Side-chain replacements in a nanobody designed against a DUF4143 domain-containing protein

The target was a DUF4143 domain-containing protein from Bacteroidota, and the sequence used may be a single domain of it: MQSSAEVDILYPHQGIVIPIEIKSGSTGSLKSLHQFIDVSDHPYAIRMYAGKFNLERAMTPGKKPYLLLNLPYYLGTLLPLYAEWLITQKL

The starting nanobody (VHH), numbered sequentially rather than by an antibody scheme, was: QVQLVESGGGLVQPGGSLRLSCAASRSVSDFEYVGWYRQAPGKERESVASHFVGDIIYYADSVKGRFTISRDNAKNTVYLQMNSLKPEDTAVYYCTTTTGDDRPSSWGQGTQVTVSS

Predicted complex (target, then binder):
Amino acid sequence: MQSSAEVDILYPHQGIVIPIEIKSGSTGSLKSLHQFIDVSDHPYAIRMYAGKFNLERAMTPGKKPYLLLNLPYYLGTLLPLYAEWLITQKL
Amino acid sequence: QVQLVESGGGLVQPGGSLRLSCAASRSVSDFEYVGWYRQAPGKERESVASHFVGDIIYYADSVKGRFTISRDNAKNTVYLQMNSLKPEDTAVYYCTTTTGDDRPSSWGQGTQVTVSS
């Protein structure tokens, strides 16, 4: 149970905690991120990866909708800006 | 504090075009983020287009390919070019920015866009 909620970064922002997963290869699991979202009061998550900037409307295996910000690694120093923007987005 | 004034709205037929302007009280080159939002009667305000520092641009799926956000540093103005307009684009459009604040600042009066035959 505890291991299933271990995301790479827990980022506190504006009174909520945004789970952040870092994808290190061509494959990567969002299992821990999904487990965190399933018990969260908010629908926001971030995945840092080597792809393009993209905001994705996603769903956990438990059928909980959430917003997943796919953030290119080179934008990581701007995380506070993107987190603030993300929480203004609606499902 | 940045003051933003929207203009350029109007009545247009479906398939038409409009260019919205957002005049700023300070240099638009200083903005880390500029965005256009819209609100239709009885609906929540929704993000339409976002332009971050470093030329990262996001468009809502409903407007992707039809709307273009841009900045003109010489005129201290942000634009939203809206092409192929549809009745569902009818809304009051607002611009907003951040220059170090964590949230968009206050919302002004906006500019009305009405797409109707």

All structures and outcomes below were computed, with each predicted complex assessed at its interface, and none was measured.

The first candidate carried Tyr58→Val in the binder's CDR2. Its predicted binding strength was far lower than that of the parent sequence, meaning the best design so far, here the starting nanobody. Tyr58 had rested against target Phe53, Leu55 and Trp85, whereas the valine variant could not be placed reliably on the target. Valine is hydrophobic but short, and it probably could not span that patch as the aromatic ring had. Tyr58 was kept.

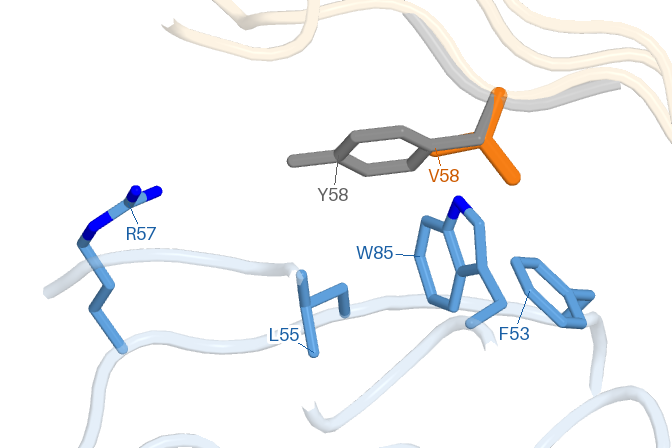
Tyr58→Val laid onto the parent's pose, with the old side chain in gray, the new one in orange and target Phe53, Leu55, Arg57 and Trp85 in blue. The close-ups each come from a single predicted structure, whose polar contacts are dashed; the text follows the consensus of the predictions, so the two can differ.

With Gly54→Tyr, also in CDR2, the binder was expected to bind much more tightly. Glycine had made no consistent contact with the target, while the tyrosine lay against Tyr74 and Leu75 in a target loop. The gain most likely came from covering aromatic and aliphatic surface that a residue without a side chain had left unused. This candidate became the parent sequence.

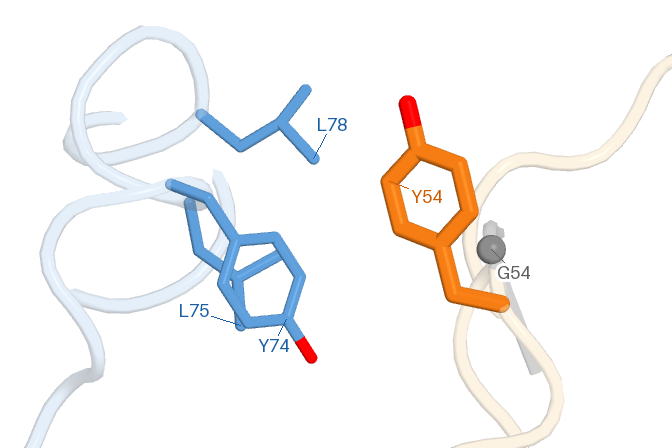
Gly54→Tyr shown with target Tyr74, Leu75 and Leu78.

For the Val53→Ala candidate, one position earlier in CDR2, predicted binding to the target deteriorated. Both side chains only grazed target Leu78, so the local contact explained little. Elsewhere, binder Tyr33 and Tyr37 lost their packing against target Leu81 and Thr88, and binder Arg103 lost its salt bridge to target Glu84. In exchange, binder Glu44 paired with target Lys90, and binder Tyr58 and Thr99 met target Phe53 and Glu84. The scattered changes suggested that valine helped set the shape of the loop and the seating of the binder. The replacement was dropped.

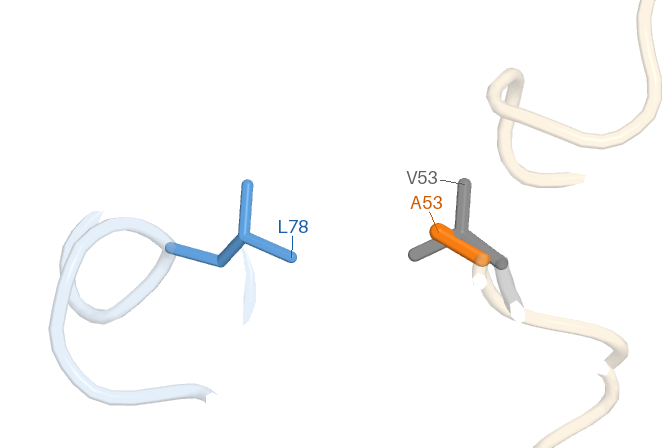
Val53→Ala shown with target Leu78.

For the Phe52→Tyr candidate in CDR2, the modelled interface bound far worse. Phe52 had sat among Leu81, Tyr82 and Trp85 of a target helix, and with tyrosine there the prediction gave no dependable binding arrangement. The two residues differ only by a hydroxyl group, so this hydrophobic site probably lacked either the room or a hydrogen-bond partner for it. Phe52 stayed.

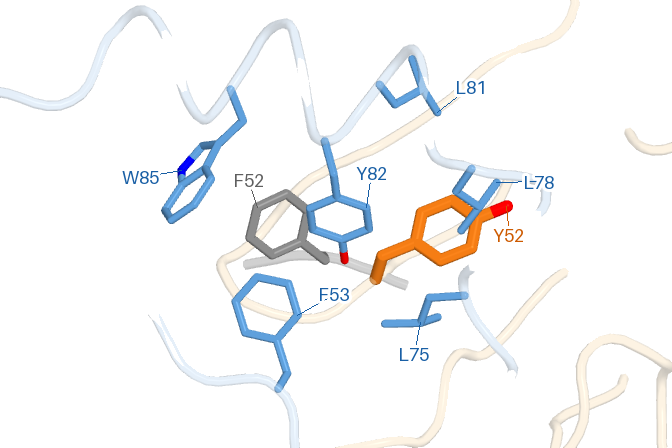
Phe52→Tyr shown with target Phe53, Leu75, Leu78, Leu81, Tyr82 and Trp85.

The next candidate carried Arg103→Lys in CDR3, and its computed binding strength seemed about level with that of the parent sequence. Arginine had formed a salt bridge with target Glu84. Lysine kept the positive charge but found no lasting partner, while binder Thr98 gained packing against target Leu81. Either the salt bridge contributed little, as is common for ion pairs exposed to water, or the new packing offset its loss. The parent sequence retained Arg103.

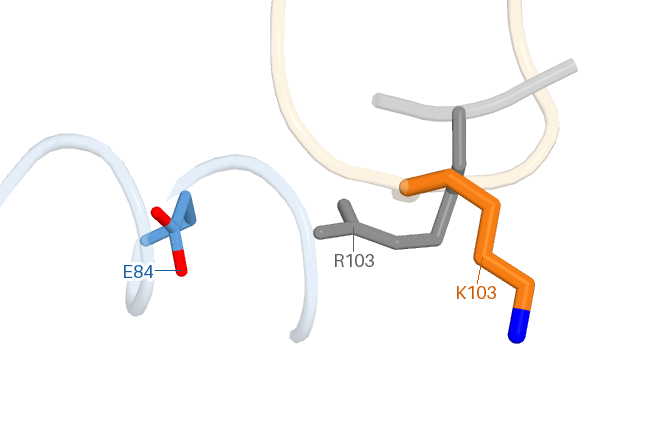
Arg103→Lys shown with target Glu84.

With Tyr58→Leu in CDR2, the binder was expected to bind much less tightly. In the parent sequence, the tyrosine lay against target Leu55 and Trp85, but the leucine variant yielded no trustworthy complex. Leucine reaches further than valine and is also nonpolar, which suggested that the site needed something more particular to tyrosine, such as its flat ring. Leucine was not adopted.

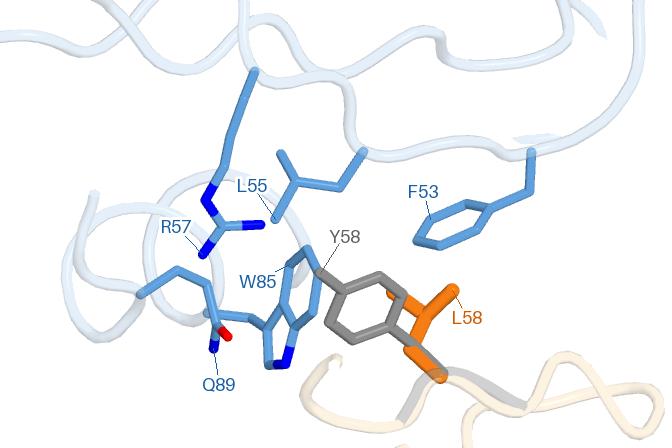
Tyr58→Leu laid onto the parent's pose, with target Phe53, Leu55, Arg57, Trp85 and Gln89.

For the Tyr54→Phe candidate in CDR2, binding to the target was predicted to remain essentially unchanged. Phenylalanine covered target Tyr74 and Leu75 just as tyrosine had. The benefit over glycine therefore appeared to come from the ring, with the hydroxyl making little difference. This contrasted with binder position 52, where the same two residues were far from interchangeable. Tyr54 was carried forward.

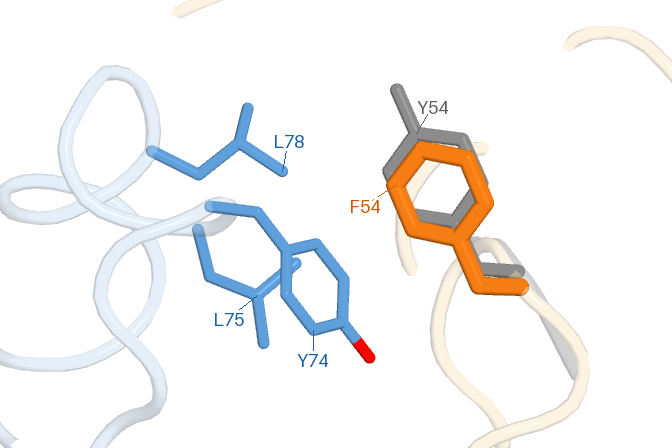
Tyr54→Phe shown with target Tyr74, Leu75 and Leu78.

For the Tyr58→Ile candidate in CDR2, the interface was computed to bind far worse. The tyrosine's contacts with target Leu55 and Trp85 gave way to a model too uncertain to read contacts from. Isoleucine branches close to the backbone and offers no broad, flat face, so it plausibly shared the shortcoming of valine and leucine beside the target's tryptophan. The parent sequence was left as it was.

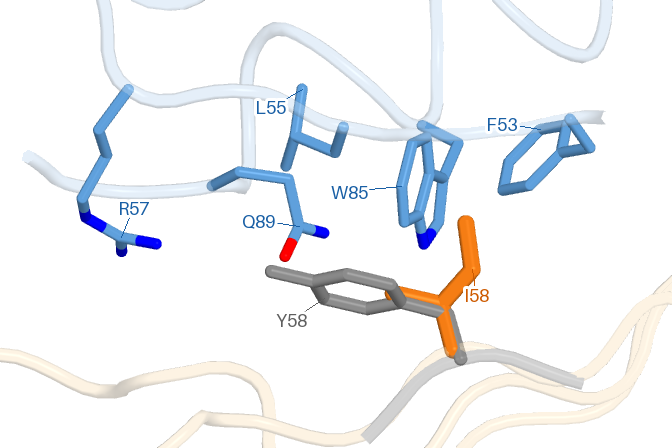
Tyr58→Ile laid onto the parent's pose, with target Phe53, Leu55, Arg57, Trp85 and Gln89.

Another candidate carried Thr98→Leu in CDR3, and its predicted binding strength was higher than that of the parent sequence. Threonine had only brushed target Glu84, whereas leucine packed against both Glu84 and Trp85 on the target helix. Binder Tyr58 also regained contact with target Phe53. The longer, nonpolar side chain probably filled space beside the tryptophan ring and the methylene groups of the glutamate. Leu98 joined Tyr54 in the new parent sequence.

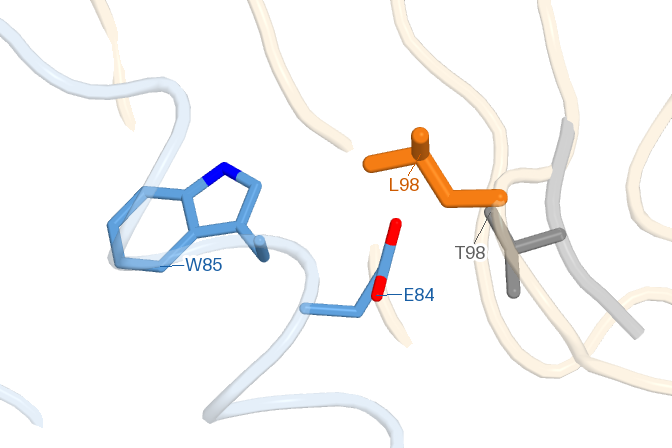
Thr98→Leu shown with target Glu84 and Trp85.

With Glu32→Gly in CDR1, the binder was expected to bind less tightly. Glutamate had made glancing contact with target Leu78 and Leu81, and glycine kept only a faint touch on Leu81. So small a loss may not account for the whole result. Glycine also allows the backbone more freedom, which could have loosened the loop next to binder Tyr33. Glu32 was retained.

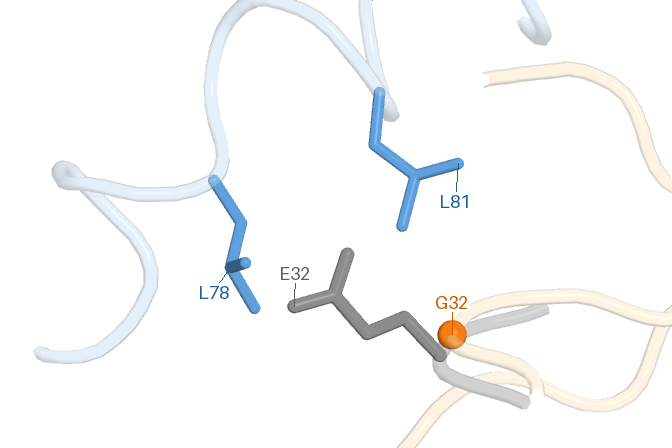
Glu32→Gly shown with target Leu78 and Leu81.

For the Tyr33→Phe candidate, also in CDR1, modelled binding to the target stayed about the same. Either ring lay against target Leu81 and Trp85. As at binder position 54, the ring seemed to supply the useful contact and the hydroxyl seemed dispensable. With no clear gain, the parent sequence kept Tyr33.

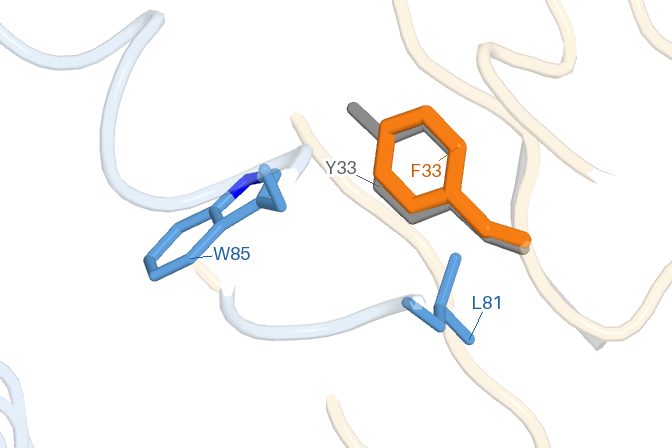
Tyr33→Phe shown with target Leu81 and Trp85.

For the Asp102→Gly candidate in CDR3, the predicted interface bound much as before. Aspartate had no regular contact with the target, while glycine came just within reach of target Pro80, Leu81 and Glu84. At the same time, binder Thr99 lost its packing against target Leu81. The loop appeared to have traded one minor interaction for another, with no evident need for the negative charge. The replacement was not carried forward.

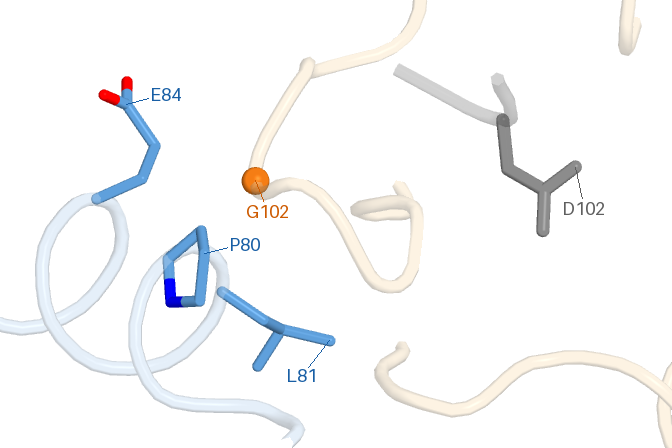
Asp102→Gly with the parent laid onto the candidate's pose, alongside target Pro80, Leu81 and Glu84.

The following candidate carried Tyr58→Gln in CDR2, and its computed binding strength was far below that of the parent sequence. Tyrosine had spanned target Phe53, Leu55 and Trp85, but glutamine held on to Trp85 alone. The hydrogen bond from binder Ser47 to target Gln89 also disappeared, as did the packing of binder Phe52 against target Phe53. A flexible, polar amide was presumably a poor cover for this hydrophobic patch, and the lost contacts nearby suggested that the ring helped position its neighbours too. Tyr58 remained.

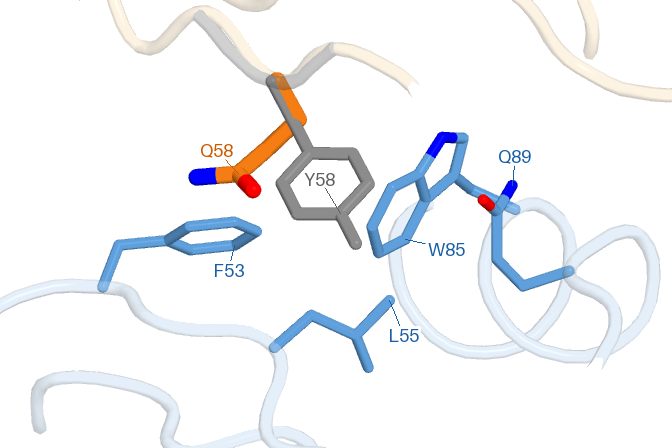
Tyr58→Gln shown with target Phe53, Leu55, Trp85 and Gln89.

With Ser105→Arg in CDR3, the binder was expected to bind less tightly. Serine had made no persistent contact, and arginine merely skimmed target Glu84 and Thr88 without forming a salt bridge. Binder Glu44 gained an ion pair with target Lys90, while binder Thr99 stopped packing against target Leu81. The contacts gave no clear cause, although a bulky residue at the edge of the interface may have disturbed CDR3 while adding little of its own. Ser105 was kept.

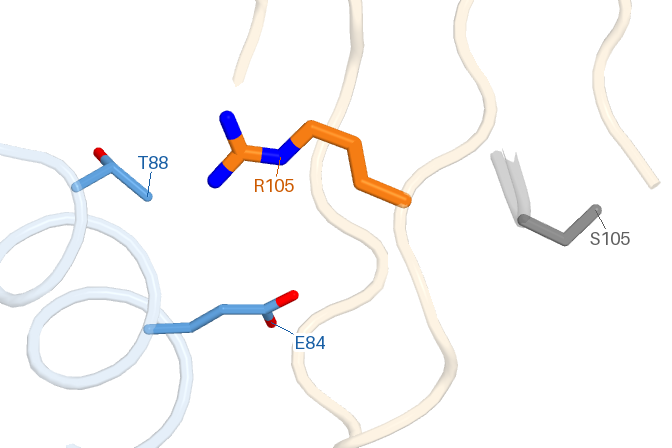
Ser105→Arg with the parent laid onto the candidate's pose, alongside target Glu84 and Thr88.

For the Gly100→Ala candidate in CDR3, predicted binding to the target deteriorated sharply. Glycine had no stable contact, and alanine made only light contact with target Pro80 and Leu81. Larger changes occurred elsewhere. Binder Leu98 moved from target Trp85 to Leu81, binder Ser47 lost its hydrogen bond to target Gln89, and binder Phe52 came away from target Phe53. New packing of binder Glu32 against target Leu81 and a salt bridge from binder Glu44 to target Lys90 did not compensate. Glycine can adopt backbone angles that are unfavorable for alanine, so the added methyl group may have reshaped CDR3 and shifted the binder. Gly100 stayed in place.

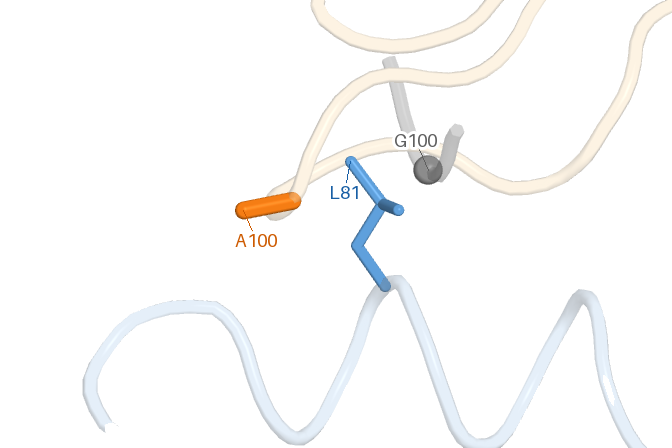
Gly100→Ala with the parent laid onto the candidate's pose, alongside target Leu81.

For the Val53→Pro candidate in CDR2, the modelled interface bound far worse. Valine had been in only marginal contact with target Leu78, yet the proline variant had no well-defined position on the target. Proline restricts the backbone and removes an amide hydrogen, which could have distorted the loop between binder Phe52 and Tyr54. Together with the milder loss from alanine, this pointed to a structural role for Val53, which was retained.

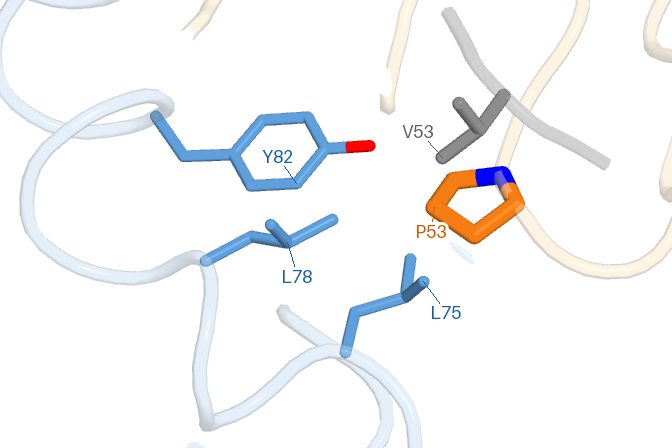
Val53→Pro shown with target Leu75, Leu78 and Tyr82.

A further candidate carried Tyr58→Met in CDR2, and its predicted binding strength was far lower than that of the parent sequence. Where tyrosine had covered target Phe53, Leu55 and Trp85, methionine gave no reliable model of the complex. Methionine is long, nonpolar and adaptable, so reach and hydrophobicity together were apparently still no substitute for the rigid aromatic side chain. The replacement was discarded.

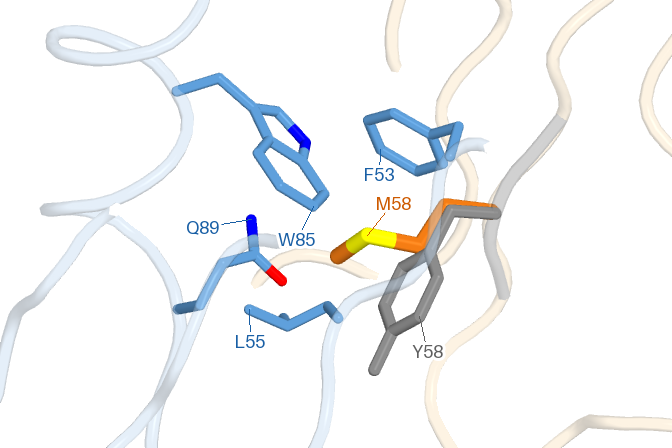
Tyr58→Met laid onto the parent's pose, with target Phe53, Leu55, Trp85 and Gln89.

The best design overall combined Gly54→Tyr and Thr98→Leu. It was predicted to bind far better than the starting nanobody, and its interface was modelled with confidence. Its sequence was: QVQLVESGGGLVQPGGSLRLSCAASRSVSDFEYVGWYRQAPGKERESVASHFVYDIIYYADSVKGRFTISRDNAKNTVYLQMNSLKPEDTAVYYCTTLTGDDRPSSWGQGTQVTVSS

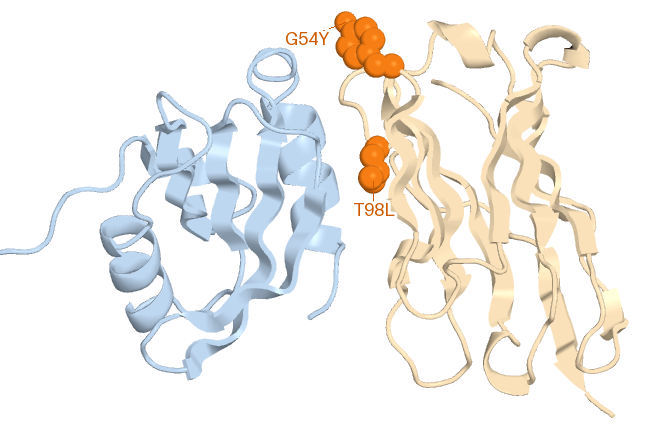
The whole final complex, with the target in pale blue, the binder in pale orange and the changed side chains, Tyr54 and Leu98, as orange spheres.

Taken together, the predictions favored a binder that covered the hydrophobic surface around target Trp85 with aromatic rings, chiefly from CDR2. Binder Phe52 sat among target Phe53, Leu81, Tyr82 and Trp85, and did not tolerate even an added hydroxyl. Binder Tyr58 spanned target Phe53, Leu55 and Trp85, and was strongly preferred to valine, leucine, isoleucine, methionine and glutamine, although no other aromatic residue was tried there. Tyrosine and phenylalanine served about equally at binder position 54, against target Tyr74 and Leu75, and at binder position 33, against target Leu81 and Trp85. Aliphatic side chains extended the patch, with binder Leu98 preferred to threonine beside target Glu84 and Trp85, and the unvaried binder Ile56 lying against target Phe53 and Leu75.

Around this core, binder Tyr37, Ser47 and Ser50 formed hydrogen bonds with target Thr88, Gln89 and Trp85, respectively. Binder Asp61 paired with target Arg57, and binder Thr99 rested against target Leu81. None of these binder positions was varied, so their importance remained untested, while the salt bridge from binder Arg103 to target Glu84 appeared dispensable. The predictions also favored keeping binder Glu32, Val53 and Gly100, which made little or no contact but probably shaped the loops. The changes they disfavored were removing the ring at binder position 58, adding a hydroxyl at 52, placing arginine at 105, and replacing loop residues in ways likely to alter the backbone that presented the hydrophobic side chains.